The starting design is a nanobody modelled against a largely helical patch on an NAD(P)-binding domain-containing protein from Eurotatoria. All structures and effects here are computed, with nothing measured in the lab.

Target: MATSLDNTKGNIVIVGATGNTGLQLVAQALERNYKVTALVRNPEKLAALEHKHLEVITCDLMNPLELTAHMEGRIAVLSALGQPGLQISAITLYEDSMKSIVTAMRNAKVKRLICVTSFYTKYQPDIYPFKFKLIIRPMIGRHLDSMFIMEEYLEKECQDLDYTIVRPPRLLDDRMIEKEVKVNENGYFFPGESTANRIPRANVARFMLDILKEEKYIRQAVAIDMSAM

Starting nanobody: DVQLVESGGGLVQAGGSLRLSCAASGFTEESYMMYWGRQAPGKGREWVSGVNVENGEIAYAKSVKGRFTISRDNAKNTLYLQMNNLKPEDTALYYCARLYHSSKTKEYWGQGTQVTVSS

A model of the two together, with the target as the first chain:
């Protein structure tokens, strides 16, 4: 019907929407005039974000047919699964949940995927800073390995999708910093002292929405960071 | 004129059974997925069960698995939901839906059939 003409930029699916990065994605997408389909286990965590363009759907991420029902007609999937603040019961679920999401995307013929992982996912201790061996690997190495398995799944099995893997450093809950995000295409980190080695979750969400609009980094992984200055 | 018409709802005691039907007419395209959803008063829509007609995969929501069975006839004109061991929590308006890869209307649903489960 002509009265249903949609002036929005399209309807995007956000997975991991109740985590801290996911909340930033939802809020910023709505501000940019996207429709948002937030797939959550607990819809009440988004109750404060009442918006005519926000649809909050209780959904089992491990049920690809259920996911399919909510992806038809959407233009992209943005995933913040596995971010701190989102309680996933096991670290090893990164690959399994992504397989479910990809199955649903293929069923619904949605091709654009943007997901967030981390610096240092590939085990390369000889080129990473000394703190990697001493601090980062002992603390979160299993988490990094699990994310890397998911990244490999996308790279090896999902060439039919327009995926982008976004690798940030340490995530902060601080306010957005009004500086450019630096990008290292196909990188796992930034060598040297030119970057902050930390980034607000708000800046990650902004970057994801920017590259969605600009259609950048198709079938690529990128490391991102704030400028050191 | 495409239509999806649900039937088979009603009032039933807890522990009882109902079988819902969804008859389709006017469709010239094959859907790739058919499903049942439900909506209780004052609540959001809930996916109940679905079938991917391209590969035959069937799935159920956790809340109904083992109690409900989805099926369809060989002509693909009617979708069924056999509901056993009904609970008051199953009280809702049940609707069927069909998904298409069309550039026009991508999802069709009926107006639904009421199921009320008394204790």
């Amino acid at each position: 019907m002509a009265t249903s003409l949609d002036n929005t930029k399209g309807n995007i699916v956000i997975v991991g929407a109740t985590g801290n990065t996911g909340l930033q994605l939802v809020a910023q997408a709505l501000e940019r005039n996207y429709k948002v389909t937030a797939l959550v286990r607990n819809p009440e965590k988004l109750a404060a974000l009442e918006h005519k363009h926000l649809e909050v759907i209780t959904c089992d991420l491990m049920n690809p047919l259920e996911l399919t029902a909510h992806m038809e007609g959407r233009i992209a999937v943005l995933s913040a699964l596995g971010q701190p603040g989102l309680q996933i019961s096991a670290i090893t679920l990164y690959e399994d949940s992504m397989k479910s999401i990809v199955t649903a995307m293929r069923n619904a013929k949605v091709k654009r995927l943007i997901c967030v992982t981390s610096f240092y996912t590939k085990y390369q201790p000889d080129i990473y800073p000394f703190k990697f061996k001493l601090i980062i690997r002992p603390m979160i190495g299993r988490h990094l390995d699990s994310m890397f398995i998911m990244e490999e799944y996308l790279e090896k099995e999902c060439q039919d999708l327009d995926y982008t893997i976004v690798r940030p450093p340490r995530l902060l809950d601080d306010r957005m910093i009004e500086k450019e995000v630096k990008v290292n295409e196909n990188g796992y980190f930034f060598p040297g002292e030119s970057t902050a080695n930390r980034i607000p979750r708000a800046n990650v969400a902004r970057f994801m929405l920017d590259i969605l609009k600009e259609e950048k980094y198709i079938r690529q992984a990128v490391a991102i960071d704030m400028s050191a200055m | 004129d495409v239509q999806l018409v649900e039937s088979g709802g009603g009032l039933v005691q807890a522990g009882g059974s109902l079988r819902l039907s969804c008859a389709a007419s006017g469709f010239t395209e094959e859907s790739y997925m058919m499903y049942w959803g439900r909506q209780a008063p004052g609540k959001g829509r809930e996916w109940v069960s679905g079938v991917n007609v391209e590969n035959g995969e069937i799935a159920y929501a956790k809340s109904v698995k083992g109690r409900f069975t989805i099926s369809r006839d060989n002509a693909k004109n009617t979708l069924y939901l056999q509901m056993n061991n009904l609970k008051p929590e199953d009280t809702a308006l049940y609707y069927c839906a069909r998904l298409y890869h069309s550039s026009k209307t991508k999802e069709y649903w009926g107006q639904g059939t009421q199921v009320t489960v008394s204790s």

Numbering runs sequentially along each chain, not by an antibody scheme. In the binder's CDR1, Y32 lies against target T68, E72 and N107 and hydrogen-bonds to that glutamate, while M33 covers target L65 and T68, and Y35 meets target A69. Framework W47 rests on target N63, L65 and E66, with A59 of CDR2 also against the leucine. From CDR3, H101 reaches target K109 and K106 reaches target E72.

Round 1 makes E57D in CDR2, and predicted binding is stronger. The glutamate only grazes target P64 and L65, and the aspartate grazes just the leucine. The edit keeps the charge and shortens the side chain by one methylene, but contacts this faint don't explain the gain. D57 enters the baseline.

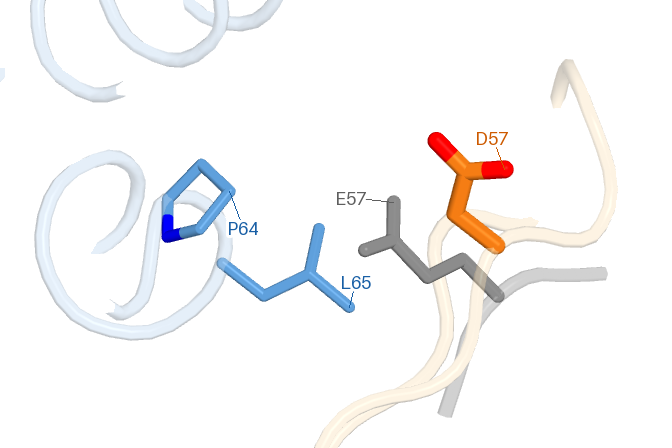
E57D beside target P64 and L65, with the old side chain gray, the new one orange and target residues blue. Here and below, any dashes link polar atoms that lie close in one sampled model; the text counts only contacts that most of the models share.

Round 2 tries N52Q, also in CDR2, for a predicted loss. Binder N52 hydrogen-bonds to target N107 in the baseline, whereas the variant has no reliable placement. Glutamine carries the same amide one carbon farther out, so it may overshoot that partner. N52 stays.

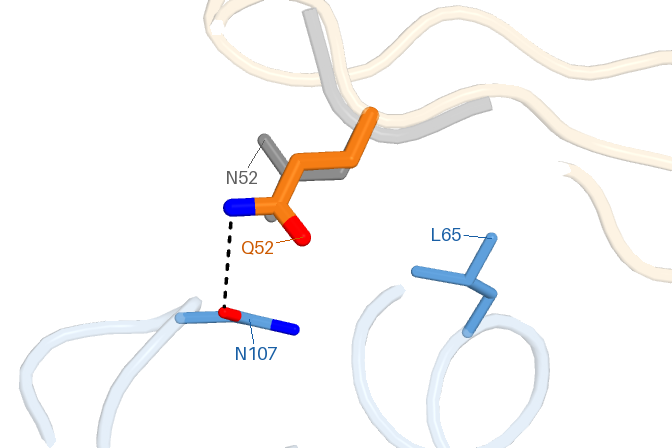
N52Q with target L65 and N107.

In round 3, Y32N makes predicted binding much weaker. The CDR1 tyrosine lies against target E72 and N107 while hydrogen-bonding to the glutamate. The variant cannot be docked with confidence, but asparagine plausibly lacks both the reach and the broad surface for this job. The edit is dropped.

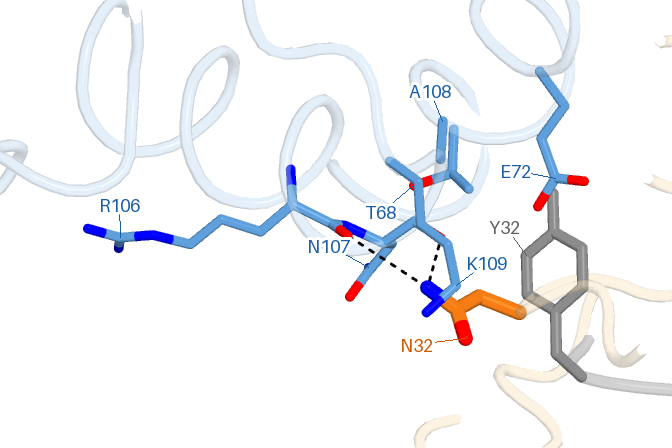
Y32N among target T68, E72, N107 and A108.

Round 4 pairs L99R with K106R in CDR3, and the result is a large predicted loss. Binder L99 lightly touches target T68 and A69, and binder K106 forms a salt bridge with target E72. No dependable pose emerges with the arginines. A bulky charged group may fit poorly in the leucine's place, though either edit could be responsible. Neither is kept.

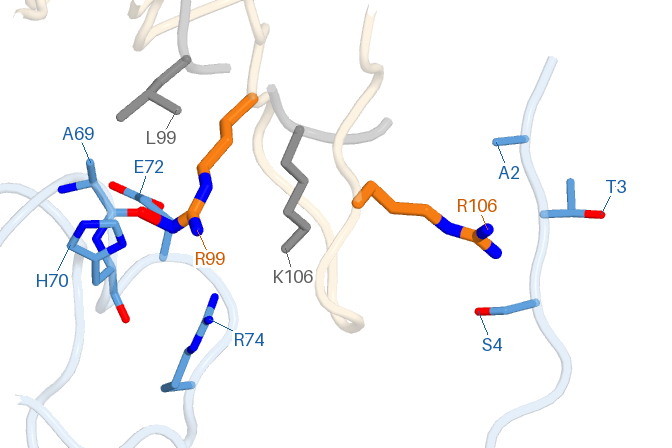
L99R and K106R near target A69, H70, E72 and R74.

Round 5 combines Y32L, Y35M and Y100V, leaving predicted binding far weaker. Leucine cannot reproduce Y32's hydrogen bond to target E72, methionine replaces the ring lying on target A69, and valine shortens a CDR3 residue that only brushes target E72. With the variant's placement uncertain, the cost can't be divided among them. The baseline stands.

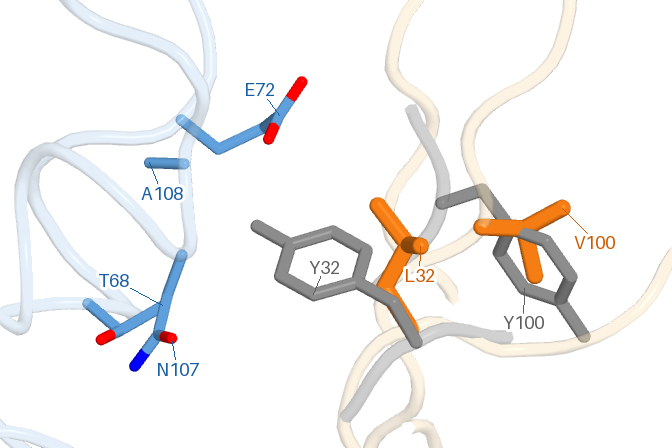
Y32L and Y100V laid onto the earlier design's pose, with target T68, E72, N107 and A108.

Round 6 tests H101Y alone and gives a large predicted loss. The histidine sits against target K109, and the tyrosine variant yields no trustworthy complex. Both rings are aromatic and polar, so the preference may reflect histidine's smaller size or its hydrogen-bonding geometry. H101 is retained.

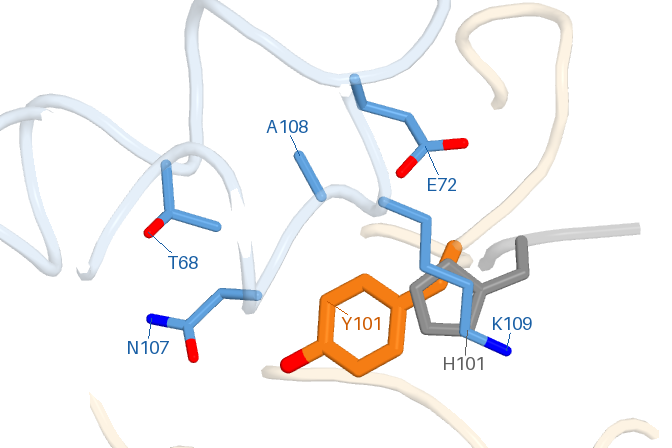
H101Y overlaid on the earlier design's pose, near target E72, N107, A108 and K109.

For round 7, the edits are N52Q, I58H and H101W, and predicted binding falls sharply. They alter the hydrogen-bond partner of target N107, a CDR2 residue skimming target L65, and the ring beside target K109. The new pose is unresolved. A still larger ring at 101 may be unwelcome, but N52Q is already unfavorable alone, so tryptophan can't be singled out. All three are discarded.

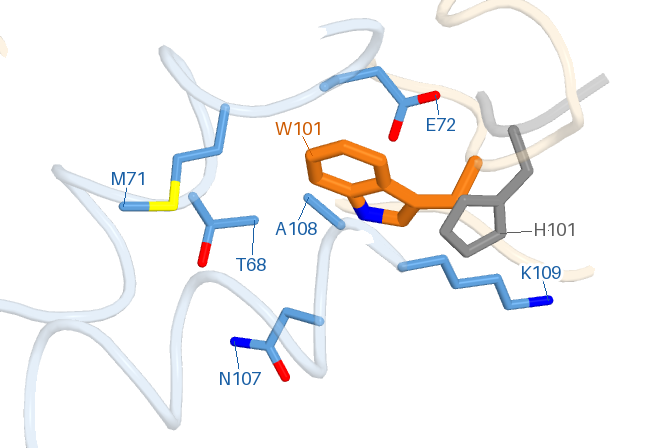
H101W placed on the earlier design's pose, with target T68, M71, E72 and K109.

Round 8 brings D57E and E107K, for a predicted gain. The restored E57 now packs against target L65. Binder E107 in CDR3 has no consistent partner, but lysine there hydrogen-bonds to the backbone of target A69. Meanwhile, the bond between binder N52 and target N107 disappears, so it is evidently dispensable here.

Because D57E undoes round 1, this variant differs from the start only by E107K, which earns that edit credit for the improvement over the start. A likely reason is that lysine can donate a hydrogen bond to a backbone carbonyl, as a charged glutamate cannot. E57 and K107 go forward.

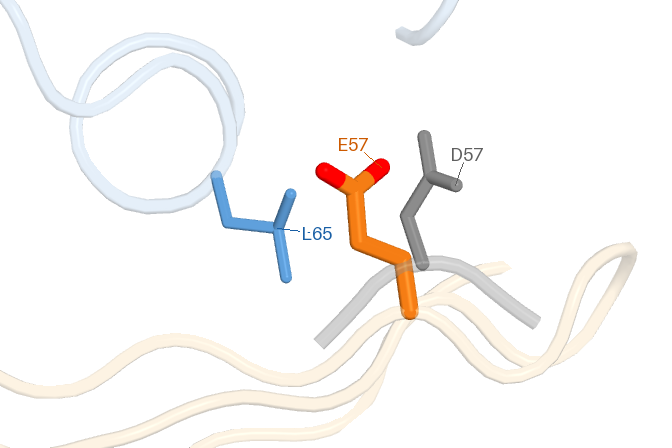
D57E next to target L65.

Round 9 makes Y32G and Y35F, and predicted binding is much weaker. Glycine removes the side chain that now spans target E72, N107 and A108, and may loosen CDR1. Phenylalanine keeps a ring for target A69 but lacks the hydroxyl. No convincing pose results. Round 3 makes Y32G the likelier culprit, without clearing Y35F, and both are dropped.

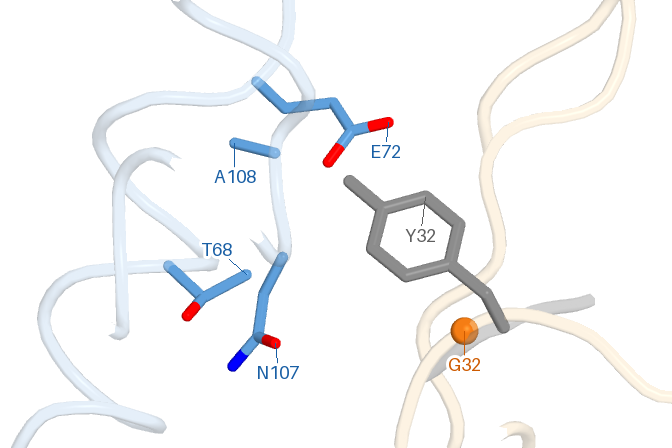
Y32G with target T68, E72, N107 and A108.

With Y32F, E57D and L99T, round 10 produces a large predicted loss. Phenylalanine lacks the hydroxyl that bonds to target E72, aspartate shortens the side chain on target L65, and threonine offers less nonpolar surface where L99 now packs against target T68 and E72. These are only candidate causes, since the edits come together and the complex is uncertain. The baseline is unchanged.

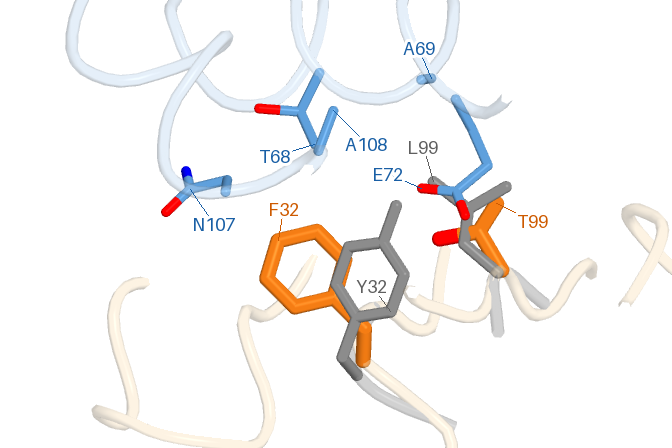
Y32F and L99T beside target T68, A69, E72 and N107.

Round 11 introduces E57P, which weakens predicted binding greatly. Packing against target L65 dwindles to a graze, and binder L99 loses its contact with target T68. Proline restricts the backbone and has no amide hydrogen, so it may reshape CDR2 and shift how the nanobody sits. That would fit with aspartate being tolerated here despite similarly light contact. E57 remains.

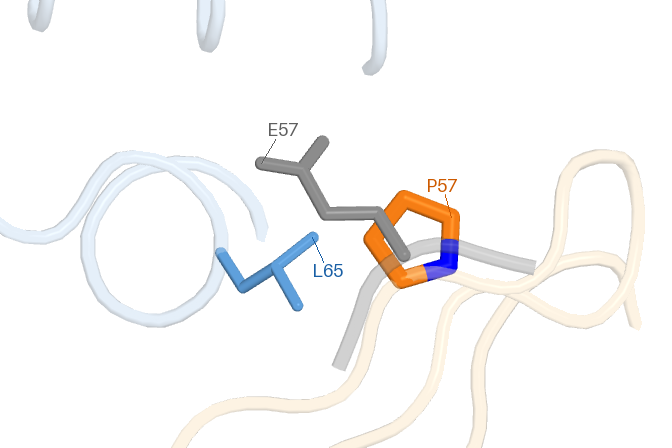
E57P beside target L65.

Round 12 changes CDR1 with E29V, Y32V and M33I, and predicted binding is weaker. Position 29 has no steady contact either way, and I33 still covers target L65 and T68. V32, however, merely brushes target N107, without the tyrosine's packing or hydrogen bond. Elsewhere, binder K107 takes over from K106 in packing against target E72, and binder L99 leaves target T68. The missing tyrosine is a plausible cause, though not isolated. None of these edits is kept.

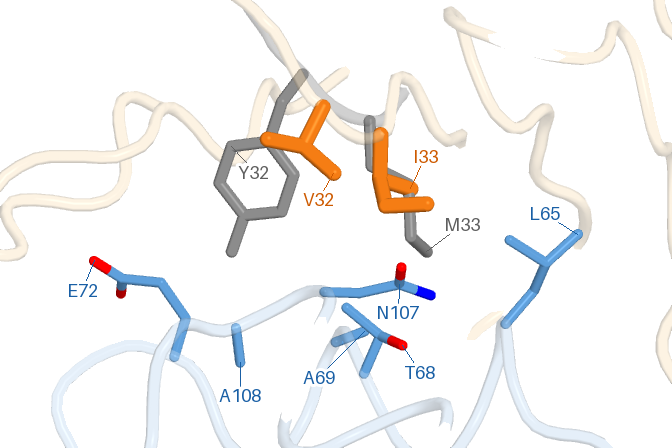
M33I and Y32V with target L65, T68, E72 and N107.

Round 13 applies M33L, Y100V and H101Y, at a large cost in predicted binding. L33 keeps target L65 and T68 and adds target A69, V100 loses a faint touch on target E72, and Y101 still lies against target K109. Binder K107 gains packing on target E72, but the unedited Y32 loses both its packing and its hydrogen bond there. Given round 6, H101Y may act by disturbing nearby Y32, though the other edits could contribute. Keeping local contacts doesn't ensure that the neighbors keep theirs. The baseline holds.

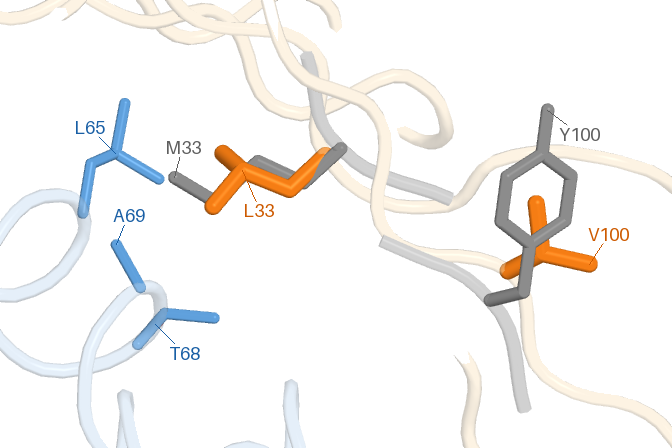
M33L and Y100V near target L65, T68 and A69.

Round 14 edits CDR3 with Y100I, K106G and K107R, and predicted binding is stronger. I100 brushes target E72 much as the tyrosine does. G106 gives up the salt bridge to target E72 and the packing on target E72 and G73, leaving only a light touch on the glutamate. R107 preserves the hydrogen bond to the target A69 backbone, although it sits near the like charge of target R74. The contacts don't account for the gain; perhaps glycine lets the loop settle more comfortably. All three edits are carried forward.

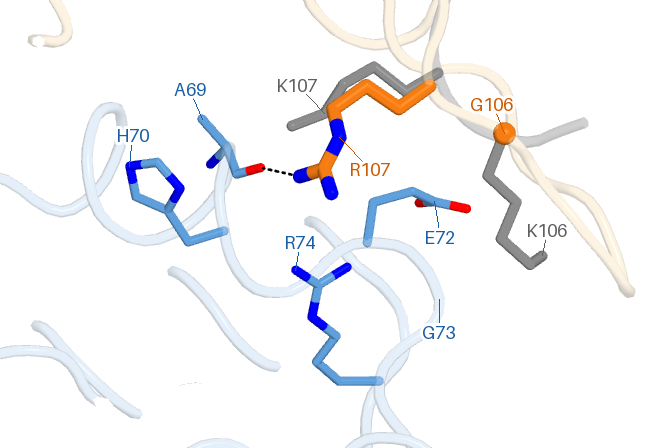
K107R and K106G with target A69, H70, E72, G73 and R74.

The round 14 variant is the best overall: DVQLVESGGGLVQAGGSLRLSCAASGFTEESYMMYWGRQAPGKGREWVSGVNVENGEIAYAKSVKGRFTISRDNAKNTLYLQMNNLKPEDTALYYCARLIHSSKTGRYWGQGTQVTVSS

It differs from the start by Y100I, K106G and E107R. Predicted binding is much stronger than at the start, and confidence in the modelled interface is moderate.

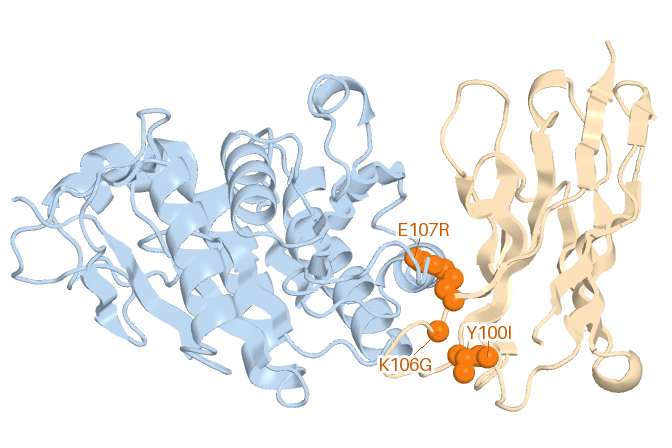
The final complex, with the target pale blue, the binder pale orange and side chains that differ from the start as orange spheres.

For this target, the predictions favor a binder with tyrosine at 32, hydrogen-bonding to target E72 and lying across target N107 and A108, and with histidine at 101 against target K109. Nonpolar and aromatic side chains at M33, Y35, W47, A59 and L99 cover the helical face around target L65, T68 and A69, while the binder's Y60 backbone bonds to target N63, though none of these is tested alone. At binder position 107, they favor a long, positively charged donor, lysine or arginine, that reaches the target A69 backbone.

Position 57 accepts either acidic residue, and the salt bridge from 106 can be spared, at least alongside I100 and R107. The predictions argue against proline at 57, glutamine at 52, larger rings at 101 and replacing Y32, and they suggest caution with polar or charged residues at 99.